How does an antibody grip a helical surface covered in charged and polar side chains, all of them comfortable in water? That is the problem posed by this site on a RelE/ParE family toxin, from a type II toxin-antitoxin system of Streptococcus mutans.

The target: MPMRFLRSMNYKVKFTQPAIDDLDDIYNYYETELSKLSADKVIKSLREATNLLTFSPEGGIDFNKRIGQEVIQGQSLKMFVAQQYLIFYIVVHSEVRIMRIISTKTNYMNELENLFKNFK

The starting antibody variable domains: VH: QVQLVQSGAEVKKPGASVKVSCKASGYPFTRSSIHWVRQAPGQGLEWMGRIYPRKGIIKYAPRLQDRVTMTRDTSTSTVYMELSSLRSEDTAVYYCAREDRRPLDYWGQGTTVTVSS VL: DVVMTQSPLSLPVTLGQPASISCKSSQSLDNKYYPANLNWFQQRPGQSPRRLIYEVSNRDSGVPDRFSGSGSGTDFTLKISRVEAEDVGVYYCMQGLQYPLTFGQGTRLEIK

Predicted structure:
Amino acid sequence: MPMRFLRSMNYKVKFTQPAIDDLDDIYNYYETELSKLSADKVIKSLREATNLLTFSPEGGIDFNKRIGQEVIQGQSLKMFVAQQYLIFYIVVHSEVRIMRIISTKTNYMNELENLFKNFK
Amino acid sequence: QVQLVQSGAEVKKPGASVKVSCKASGYPFTRSSIHWVRQAPGQGLEWMGRIYPRKGIIKYAPRLQDRVTMTRDTSTSTVYMELSSLRSEDTAVYYCAREDRRPLDYWGQGTTVTVSS
Amino acid sequence: DVVMTQSPLSLPVTLGQPASISCKSSQSLDNKYYPANLNWFQQRPGQSPRRLIYEVSNRDSGVPDRFSGSGSGTDFTLKISRVEAEDVGVYYCMQGLQYPLTFGQGTRLEIK
């Protein structure tokens, strides 16, 4: 029986301002195009998905390795998919920093420099 | 100190248009929606619409959507509401109000618009 | 549109006595994901409206604790435990569940 259940390690999830702006943009889009209830649902789902990182942040895709370059210098940029959004994050000590939340339906691969230019 | 400062009172004739401004300060302008609400003399409150400044996303009240236009200027932290084809029943105090996660937490001082022949 | 109906429309109250204002919506304001988006506003004579309560029962900063909100579904109540002279004005409920945002007709509170 594995002993890792006896060692619980909780990370704190924090959103960068660009990630907060991304969430606000998503909320306002759904609120206007569908309904406030639909917007509430999507935001709740995204927050729940990011909250799972408090327990196992190392399970995301290593995005630097996937694309063969460092998008943010000196950082191991990780990514996972939730609700047709890509959630980009890094882990610093015991903190998970949500860097961007980007629609899978955008041309994000051609915009990587712009999307992450304000992070060092 | 969140503050919404509106343009001054207007007197208009029927059929004209009016454009009311609302300048925001004390918070990051693009991160909160601005709503417009009007109040005819001795009457209650009527929601007119809202604008999300960061993306320019707008929702109008269906009753007014043919006559109301909302715009913003992020460089001056200002939103505008224009009401065209004015009628006497458009005589009201026009308020802007902020939504920061919850609706209408801070209100402007109001702009009186009088439509008279 | 969600119709918001307040009662009473005129509420004369003796200083120091409680006051209660009812707000009923034409459809449920329940929200599976967040508290119901039912809000209360106070408009003192000659002033802009001021939000008192958001999400049914949460008082805004600076709102005295004699104000309380309650309710669910279609039925909501604003209570003032002990009315003071500064409480004179018109009180509005508003639903923020769906567009267009809609207000009740208002309840005029006055000291008798």
């Amino acid at each position: 029986m594995p002993m890792r259940f006896l060692r619980s390690m909780n990370y704190k999830v924090k959103f960068t301002q660009p990630a907060i702006d991304d969430l606000d943009d998503i909320y306002n889009y759904y609120e206007t195009e569908l309904s406030k209830l639909s917007a509430d649902k999507v935001i709740k789902s995204l927050r729940e998905a990011t909250n799972l990182l408090t327990f196992s942040p190392e399970g995301g895709i290593d995005f630097n390795k996937r694309i063969g370059q460092e998008v943010i210098q000196g950082q191991s940029l990780k990514m996972f998919v939730a609700q047709q959004y890509l959630i980009f994050y890094i882990v610093v000590h015991s903190e998970v920093r949500i860097m961007r939340i980007i629609s899978t339906k955008t041309n994000y691969m051609n915009e990587l420099e712009n999307l992450f230019k304000n992070f060092k | 100190q969140v503050q919404l400062v509106q343009s001054g009172a207007e007197v208009k004739k029927p059929g004209a248009s009016v454009k009311v401004s609302c300048k925001a300060s004390g918070y990051p302008f693009t991160r909160s929606s601005i709503h417009w609400v009007r109040q005819a003399p001795g009457q209650g409150l009527e929601w007119m619409g809202r604008i999300y400044p960061r993306k320019g996303i707008i929702k109008y009240a269906p009753r007014l959507q043919d006559r109301v236009t909302m715009t913003r200027d992020t460089s001056t932290s200002t939103v505008y509401m224009e009401l065209s084809s004015l009628r006497s029943e458009d005589t009201a105090v026009y308020y802007c109000a902020r939504e920061d996660r919850r609706p209408l937490d801070y209100w402007g001082q109001g702009t009186t618009v009088t439509v008279s022949s | 549109d969600v119709v918001m109906t307040q009662s009473p429309l005129s509420l004369p109250v003796t200083l120091g006595q409680p006051a209660s204002i009812s707000c009923k919506s034409s459809q449920s304001l329940d929200n599976k994901y967040y508290p119901a988006n039912l809000n209360w506003f106070q408009q003192r004579p000659g002033q802009s409206p001021r939000r008192l309560i958001y999400e049914v029962s949460n008082r805004d900063s600076g709102v005295p604790d004699r104000f309380s909100g309650s309710g669910s579904g279609t039925d909501f109540t604003l209570k003032i435990s002990r009315v003071e002279a500064e409480d004179v004005g018109v009180y509005y409920c508003m639903q923020g569940l769906q567009y267009p945002l809609t207000f009740g007709q208002g309840t005029r509170l006055e000291i008798k």

Every structure and outcome here comes from computation, and none has been measured. Numbering is sequential along each chain. Antibody residues are marked heavy or light, and the rest belong to the target.

Trial 1 changes heavy Tyr52 to Arg, heavy Lys59 to Asn and light Gln98 to Glu. The tyrosine lies against Asp24, Asp25 and Asn28, hydrogen bonding to Asp25; the lysine grazes Thr32 and the glutamine Lys36. Would binding be weaker than at the start, or stronger?

Result: Much weaker, by prediction. No reliable pose emerges, so losing the well-seated ring is only a suspected cause.

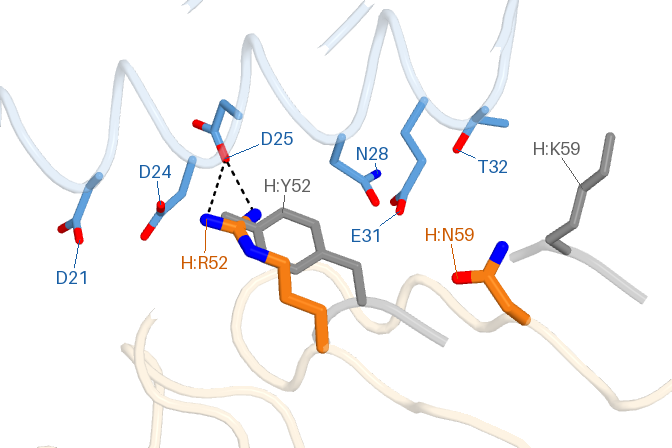
Heavy Tyr52 to Arg and Lys59 to Asn near Asp25, Asn28 and Thr32, with old side chains gray, new ones orange and target residues blue. Each close-up shows one of several predicted models, with close polar atoms joined by dashes; the description keeps to bonds found in a majority of the models.

Trial 2 changes heavy Arg50 to Tyr and light Tyr34 to Trp. The arginine hydrogen bonds to Asn28 and Thr32 and forms a salt bridge with Glu31; light Tyr34 rests on Asp40. What does this do to binding?

Result: It greatly weakens predicted binding. The antibody cannot be placed with confidence, perhaps because a neutral ring cannot replace arginine's polar network.

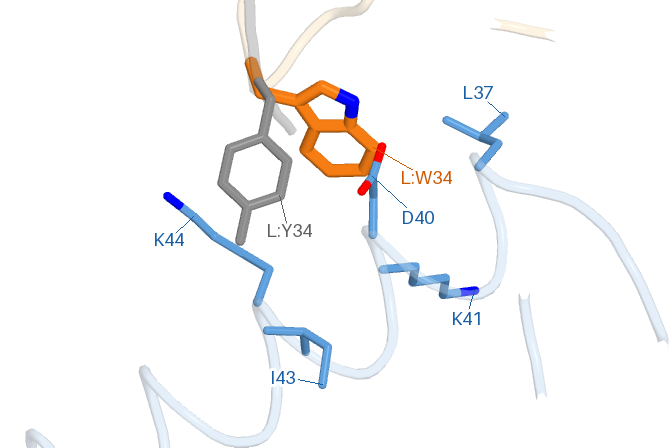
Light Tyr34 to Trp, overlaid on the earlier pose, near Asp40 and Lys44.

Trial 3 changes heavy Ile57 to Asn and heavy Asp100 to Arg. The isoleucine touches Asn28 and Thr32; the aspartate has no lasting contact. Would binding suffer?

Result: No, it is predicted to improve, and this becomes the running best. Heavy Asn57 retains Thr32, while heavy Arg100 and Arg101 both form salt bridges with Asp24. Heavy Arg31 loses its hydrogen bond to Gln17. Turning a negative charge positive beside an acidic patch plausibly helps, though neither change is tested alone.

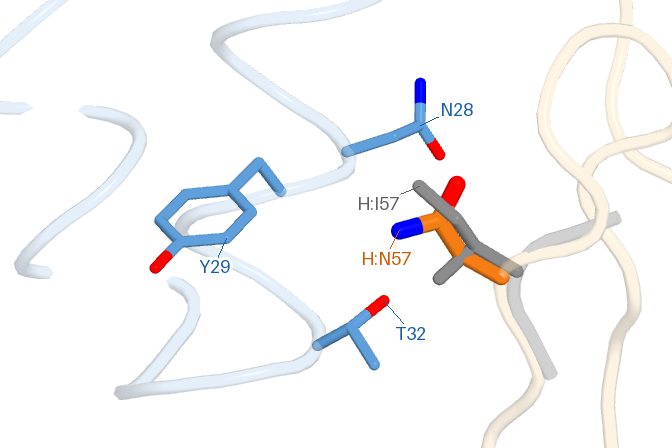
Heavy Ile57 to Asn beside Asn28, Tyr29 and Thr32.

Trial 4 changes heavy Arg31 to His, heavy Arg50 to Ser and light Gly96 to Ser. Heavy Arg31 touches Gln17 and pairs with Asp21, heavy Arg50 engages Asn28, Glu31 and Thr32, and the glycine brushes Lys36. Does this bind more tightly or more loosely than the running best?

Result: Far more loosely, as modelled. Heavy His31 meets Asp21 without a salt bridge, heavy Ser50 loses hold of the target, and light Ser96 still brushes Lys36. Giving up long, positive side chains probably costs most.

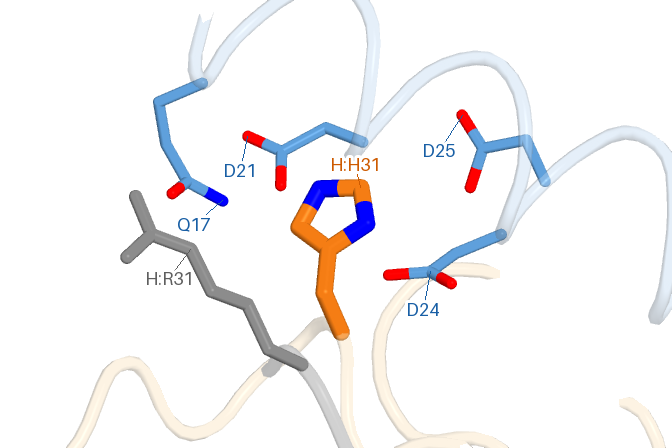
Heavy Arg31 to His near Gln17, Asp21, Asp24 and Asp25.

Trial 5 changes heavy Arg31 to Lys and light Tyr34 to Leu. The arginine meets Gln17 and Asp21, and the tyrosine now lies against Asp40 and Lys44. Would that be an upgrade?

Result: No, a large predicted downgrade. Heavy Lys31 preserves the arginine's contacts, but light Leu34 keeps only Asp40. Heavy Arg101 loses its bridge to Asp24, while heavy Glu99 gains one to Lys36. These modest shifts hardly explain so large a drop.

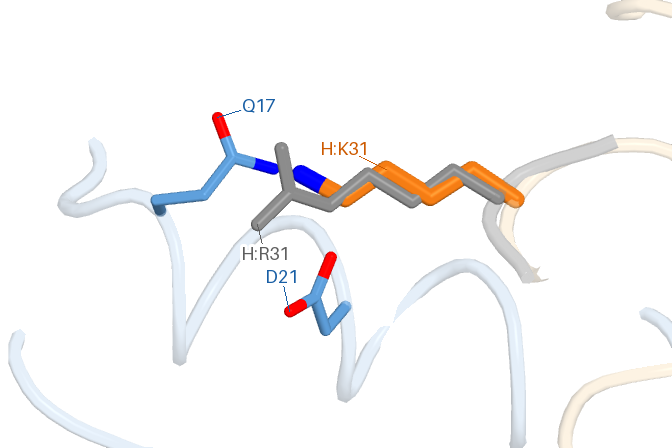
Heavy Arg31 to Lys beside Gln17 and Asp21.

Trial 6 changes heavy Tyr52 to His, heavy Arg54 to Asn and heavy Arg100 to Gly. The tyrosine covers Asp24, Asp25 and Asn28; heavy Arg54 touches Asp21 and pairs with Asp25; heavy Arg100 pairs with Asp24. What happens to affinity?

Result: Computed affinity falls steeply, and no dependable pose remains. Shrinking the ring while removing positive charge likely leaves the aspartates poorly matched.

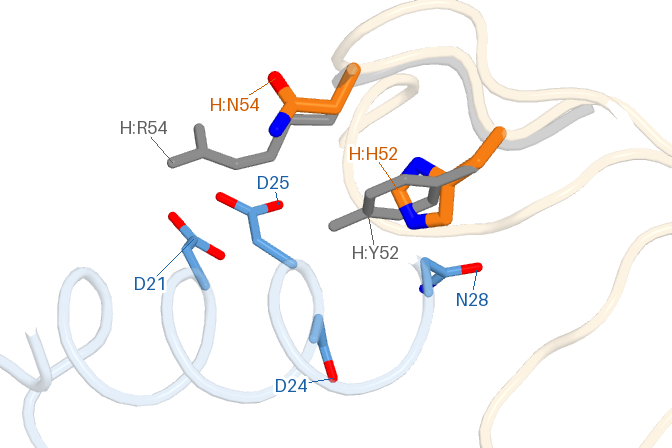
Heavy Tyr52 to His and Arg54 to Asn, overlaid on the earlier pose, near Asp21, Asp24, Asp25 and Asn28.

Trial 7 changes heavy Arg50 to Gln, heavy Arg54 to Tyr and heavy Arg102 to Leu. The first engages Asn28, Glu31 and Thr32, the second Asp21 and Asp25, and the third nothing consistently. Would binding be weaker or stronger?

Result: Much weaker is the prediction. Heavy Gln50 only skims Glu31 and Lys36, heavy Tyr54 leans on Asp25, and heavy Leu102 stays unengaged. Neutral replacements cannot form the old salt bridges, a likely source of the loss.

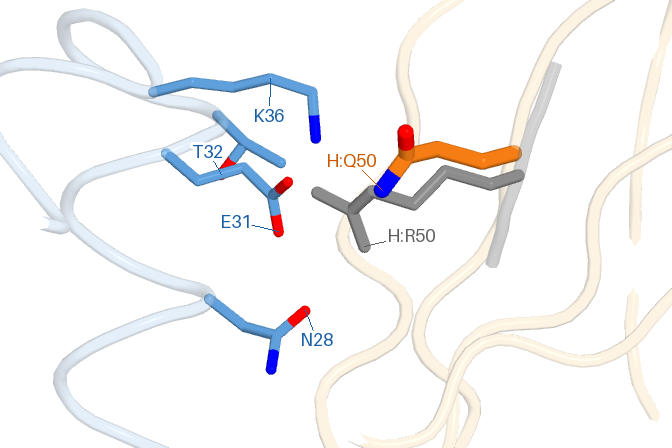
Heavy Arg50 to Gln near Asn28, Glu31, Thr32 and Lys36.

Trial 8 changes heavy Tyr52 to Asn and light Leu97 to Lys. The ring sits over Asp24, Asp25 and Asn28, and the leucine against Leu37. What does this pair do to binding?

Result: It weakens modelled binding sharply. Heavy Asn52 merely grazes Asn28 and Thr32, and light Lys97 grazes Lys36. Heavy Arg50, Arg54 and Arg101 each lose contacts too, suggesting that the ring helps seat the surrounding loops.

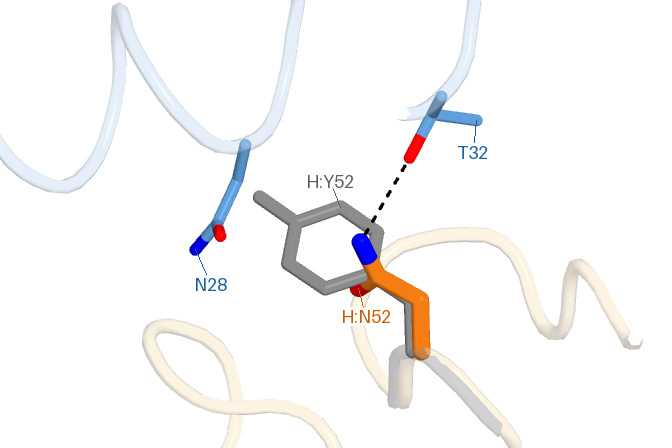
Heavy Tyr52 to Asn near Asn28 and Thr32, with the old antibody overlaid on the new pose.

Trial 9 changes heavy Arg31 to Asn and light Gly96 to Gln. The arginine touches Gln17 and bridges to Asp21; the glycine just reaches Lys36. If both are replaced, does binding suffer?

Result: No, it is expected to hold steady, and the running best stays. Heavy Asn31 has only glancing contact with Gln17, Asp21 and Asp24, as does light Gln96 with Lys36. The bridge to Asp21 appears dispensable here.

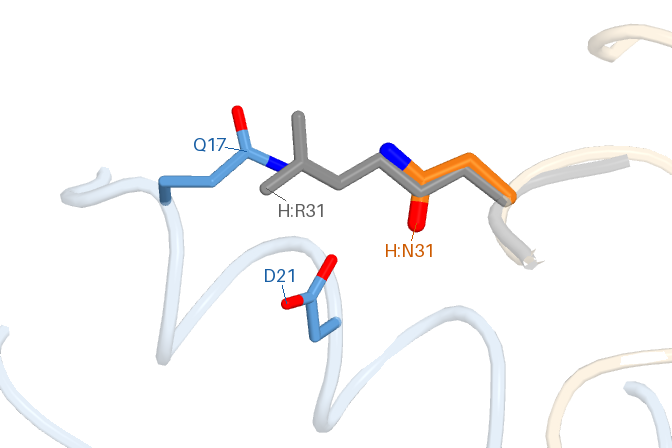
Heavy Arg31 to Asn beside Gln17 and Asp21.

Trial 10 changes heavy Ser33 to Arg and light Tyr99 to Asp. The serine hydrogen bonds to Asn28; the tyrosine lies against Lys36 and Glu31, hydrogen bonding to the latter. Is the grip tighter or looser?

Result: Neither; predicted binding is similar, and the changes are not kept. Heavy Arg33 retains the bond to Asn28 and pairs with Glu31, while light Asp99 pairs with Lys36. But the new arginine also approaches positive Lys36, and heavy Arg50 loses its hydrogen bonds, so gains and losses may cancel.

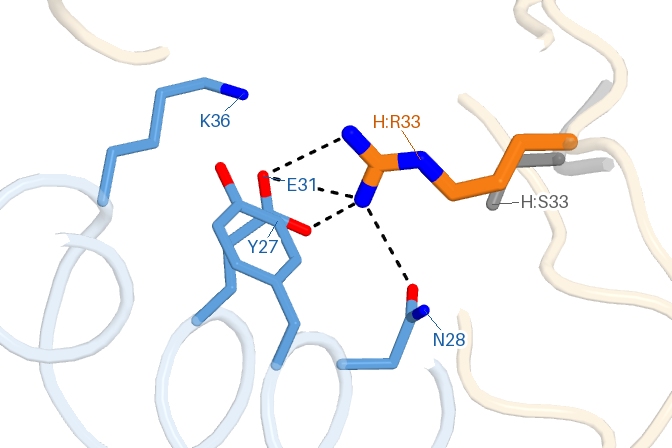
Heavy Ser33 to Arg among Tyr27, Asn28, Glu31 and Lys36.

Trial 11 changes heavy Arg100 to Leu and heavy Arg101 to Lys. Both arginines pair with Asp24, though the second sits near the target's positive Arg47. Would this swap be an upgrade?

Result: No, a predicted downgrade. Neither replacement holds a contact. Heavy Arg31 picks up Asp24, apparently without making up for the lost bridges.

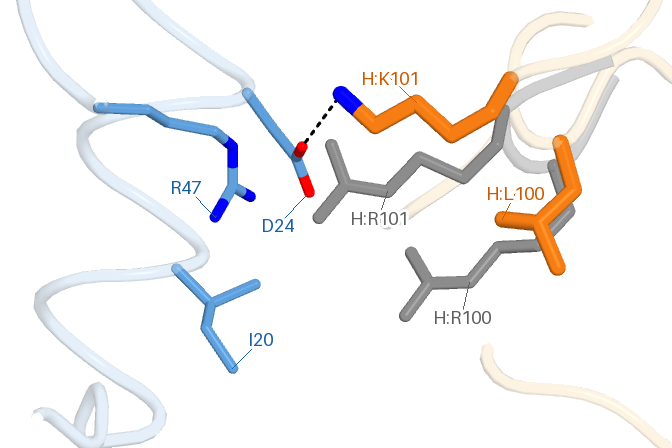
Heavy Arg100 to Leu and Arg101 to Lys near Ile20, Asp24 and Arg47.

Trial 12 changes heavy Ile58 to Thr and heavy Pro103 to Ser. The isoleucine skims Thr32, and the proline has no regular partner. What does this do to affinity?

Result: It greatly reduces computed affinity. Neither new residue engages the target, yet heavy Arg50 loses its bonds to Asn28 and Thr32, and contacts appear elsewhere, including heavy Arg102 against Tyr27. Direct contacts do not explain this; altered loop shape might.

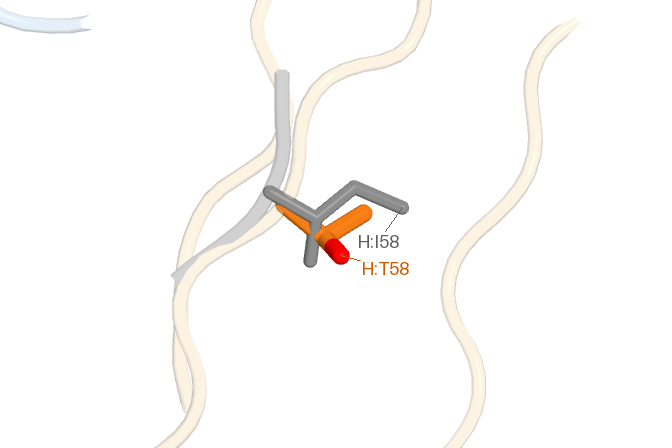
Heavy Ile58 to Thr, with the old antibody overlaid on the new pose and no target residue near enough to draw.

Trial 13 changes heavy Tyr52 to Asn, light Tyr34 to Leu and light Leu97 to Lys. The first covers Asp24, Asp25 and Asn28, the second Asp40 and Lys44, and the third Leu37. Weaker than the running best, or stronger?

Result: Far weaker, as computed. Heavy Asn52 hydrogen bonds to Thr32, light Leu34 meets Asp40, Ile43 and Lys44, and light Lys97 brushes Lys36. Heavy Arg50 loses its hydrogen bonds. The new contacts seemingly cannot replace the heavy-chain ring.

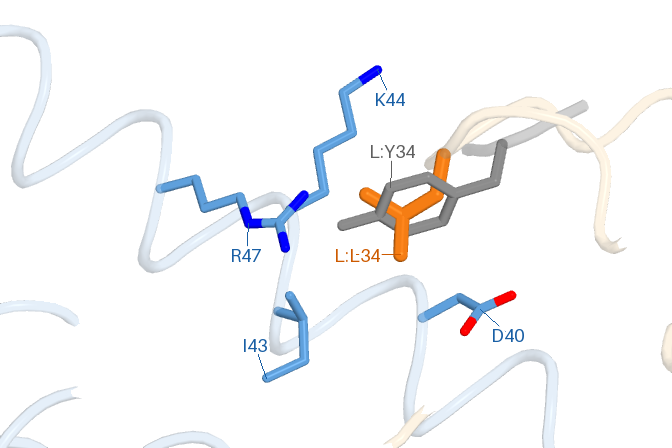
Light Tyr34 to Leu near Asp40, Ile43, Lys44 and Arg47.

Trial 14 changes heavy Asn57 to Tyr, light Tyr34 to Gly and light Leu97 to Lys. The asparagine touches Thr32, light Tyr34 touches Asp40 and Lys44, and the leucine Leu37. What do these do to binding?

Result: They strengthen predicted binding, making a new running best. Heavy Tyr57 spreads across Asn28, Tyr29 and Thr32, and heavy Arg101 no longer crowds Arg47. Light Gly34 has no stable contact, and light Lys97 only grazes Lys36. Broader packing and eased repulsion may both contribute, though no change is isolated. Since light Lys97 is tolerated here, heavy Asn52 looks the likelier culprit in trials 8 and 13.

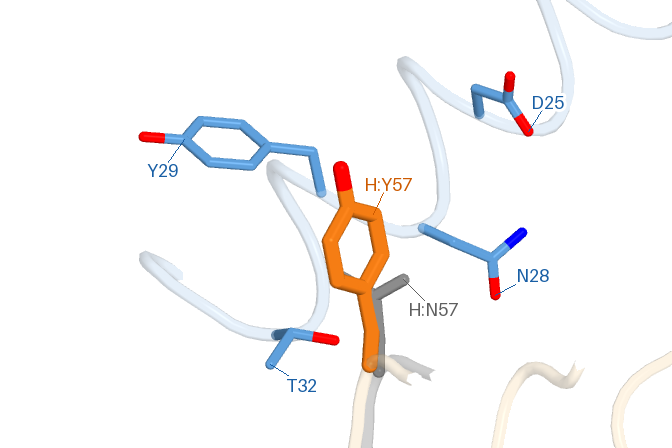
Heavy Asn57 to Tyr beside Asp25, Asn28, Tyr29 and Thr32.

Trial 15 changes heavy Arg31 to Lys, heavy Pro103 to Gly and heavy Asp105 to Glu. Only the arginine has steady partners, Gln17 and Asp21. Would binding suffer?

Result: No, modelled binding holds level, and the running best stands. Heavy Lys31 keeps the bridge to Asp21. Heavy Arg102 gains one to Asp40 as heavy Arg101 loses Asp24, possibly an even trade.

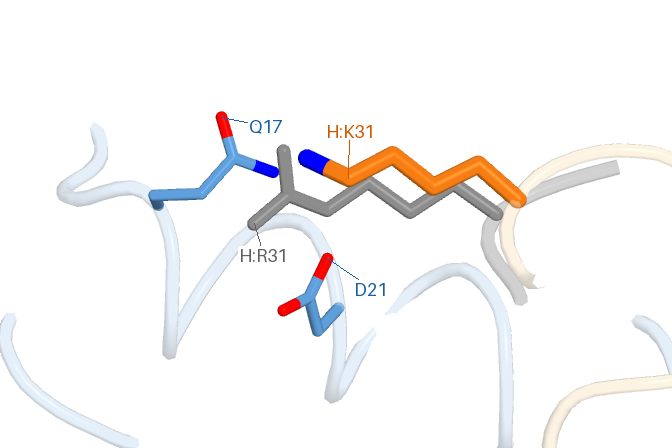
Heavy Arg31 to Lys near Gln17 and Asp21.

The overall best comes from trial 14 and is predicted to bind far better than the start. It carries heavy Ile57 to Tyr, heavy Asp100 to Arg, light Tyr34 to Gly and light Leu97 to Lys.

Its sequence: VH: QVQLVQSGAEVKKPGASVKVSCKASGYPFTRSSIHWVRQAPGQGLEWMGRIYPRKGYIKYAPRLQDRVTMTRDTSTSTVYMELSSLRSEDTAVYYCARERRRPLDYWGQGTTVTVSS VL: DVVMTQSPLSLPVTLGQPASISCKSSQSLDNKYGPANLNWFQQRPGQSPRRLIYEVSNRDSGVPDRFSGSGSGTDFTLKISRVEAEDVGVYYCMQGKQYPLTFGQGTRLEIK

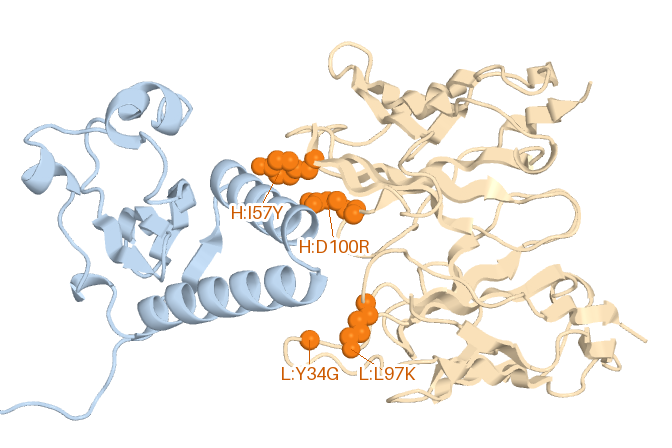
The final complex, with the target pale blue, the antibody pale orange and side chains changed from the start as orange spheres.

So what does this target want? The predictions favor long, positive side chains facing its aspartates: heavy Arg54 at Asp25, and heavy Arg100 and Arg101 at Asp24. They favor tyrosines at heavy 52 and 57 lying along the helix, with heavy Arg50 hydrogen bonding to Asn28 and Thr32. Light Asn31 bonds to Asp40, light Tyr33 covers the surface from Leu37 to Lys44, and light Tyr99 meets Glu31 and Lys36. Heavy 31 and light 34 can accept smaller residues in some combinations.

The predictions argue against shrinking heavy Tyr52, replacing heavy Arg50 or stripping positive charge from opposite Asp24 and Asp25, although each lesson rests on changes made together. They also counsel care with loop residues that scarcely meet the target, since these may position the ones that do.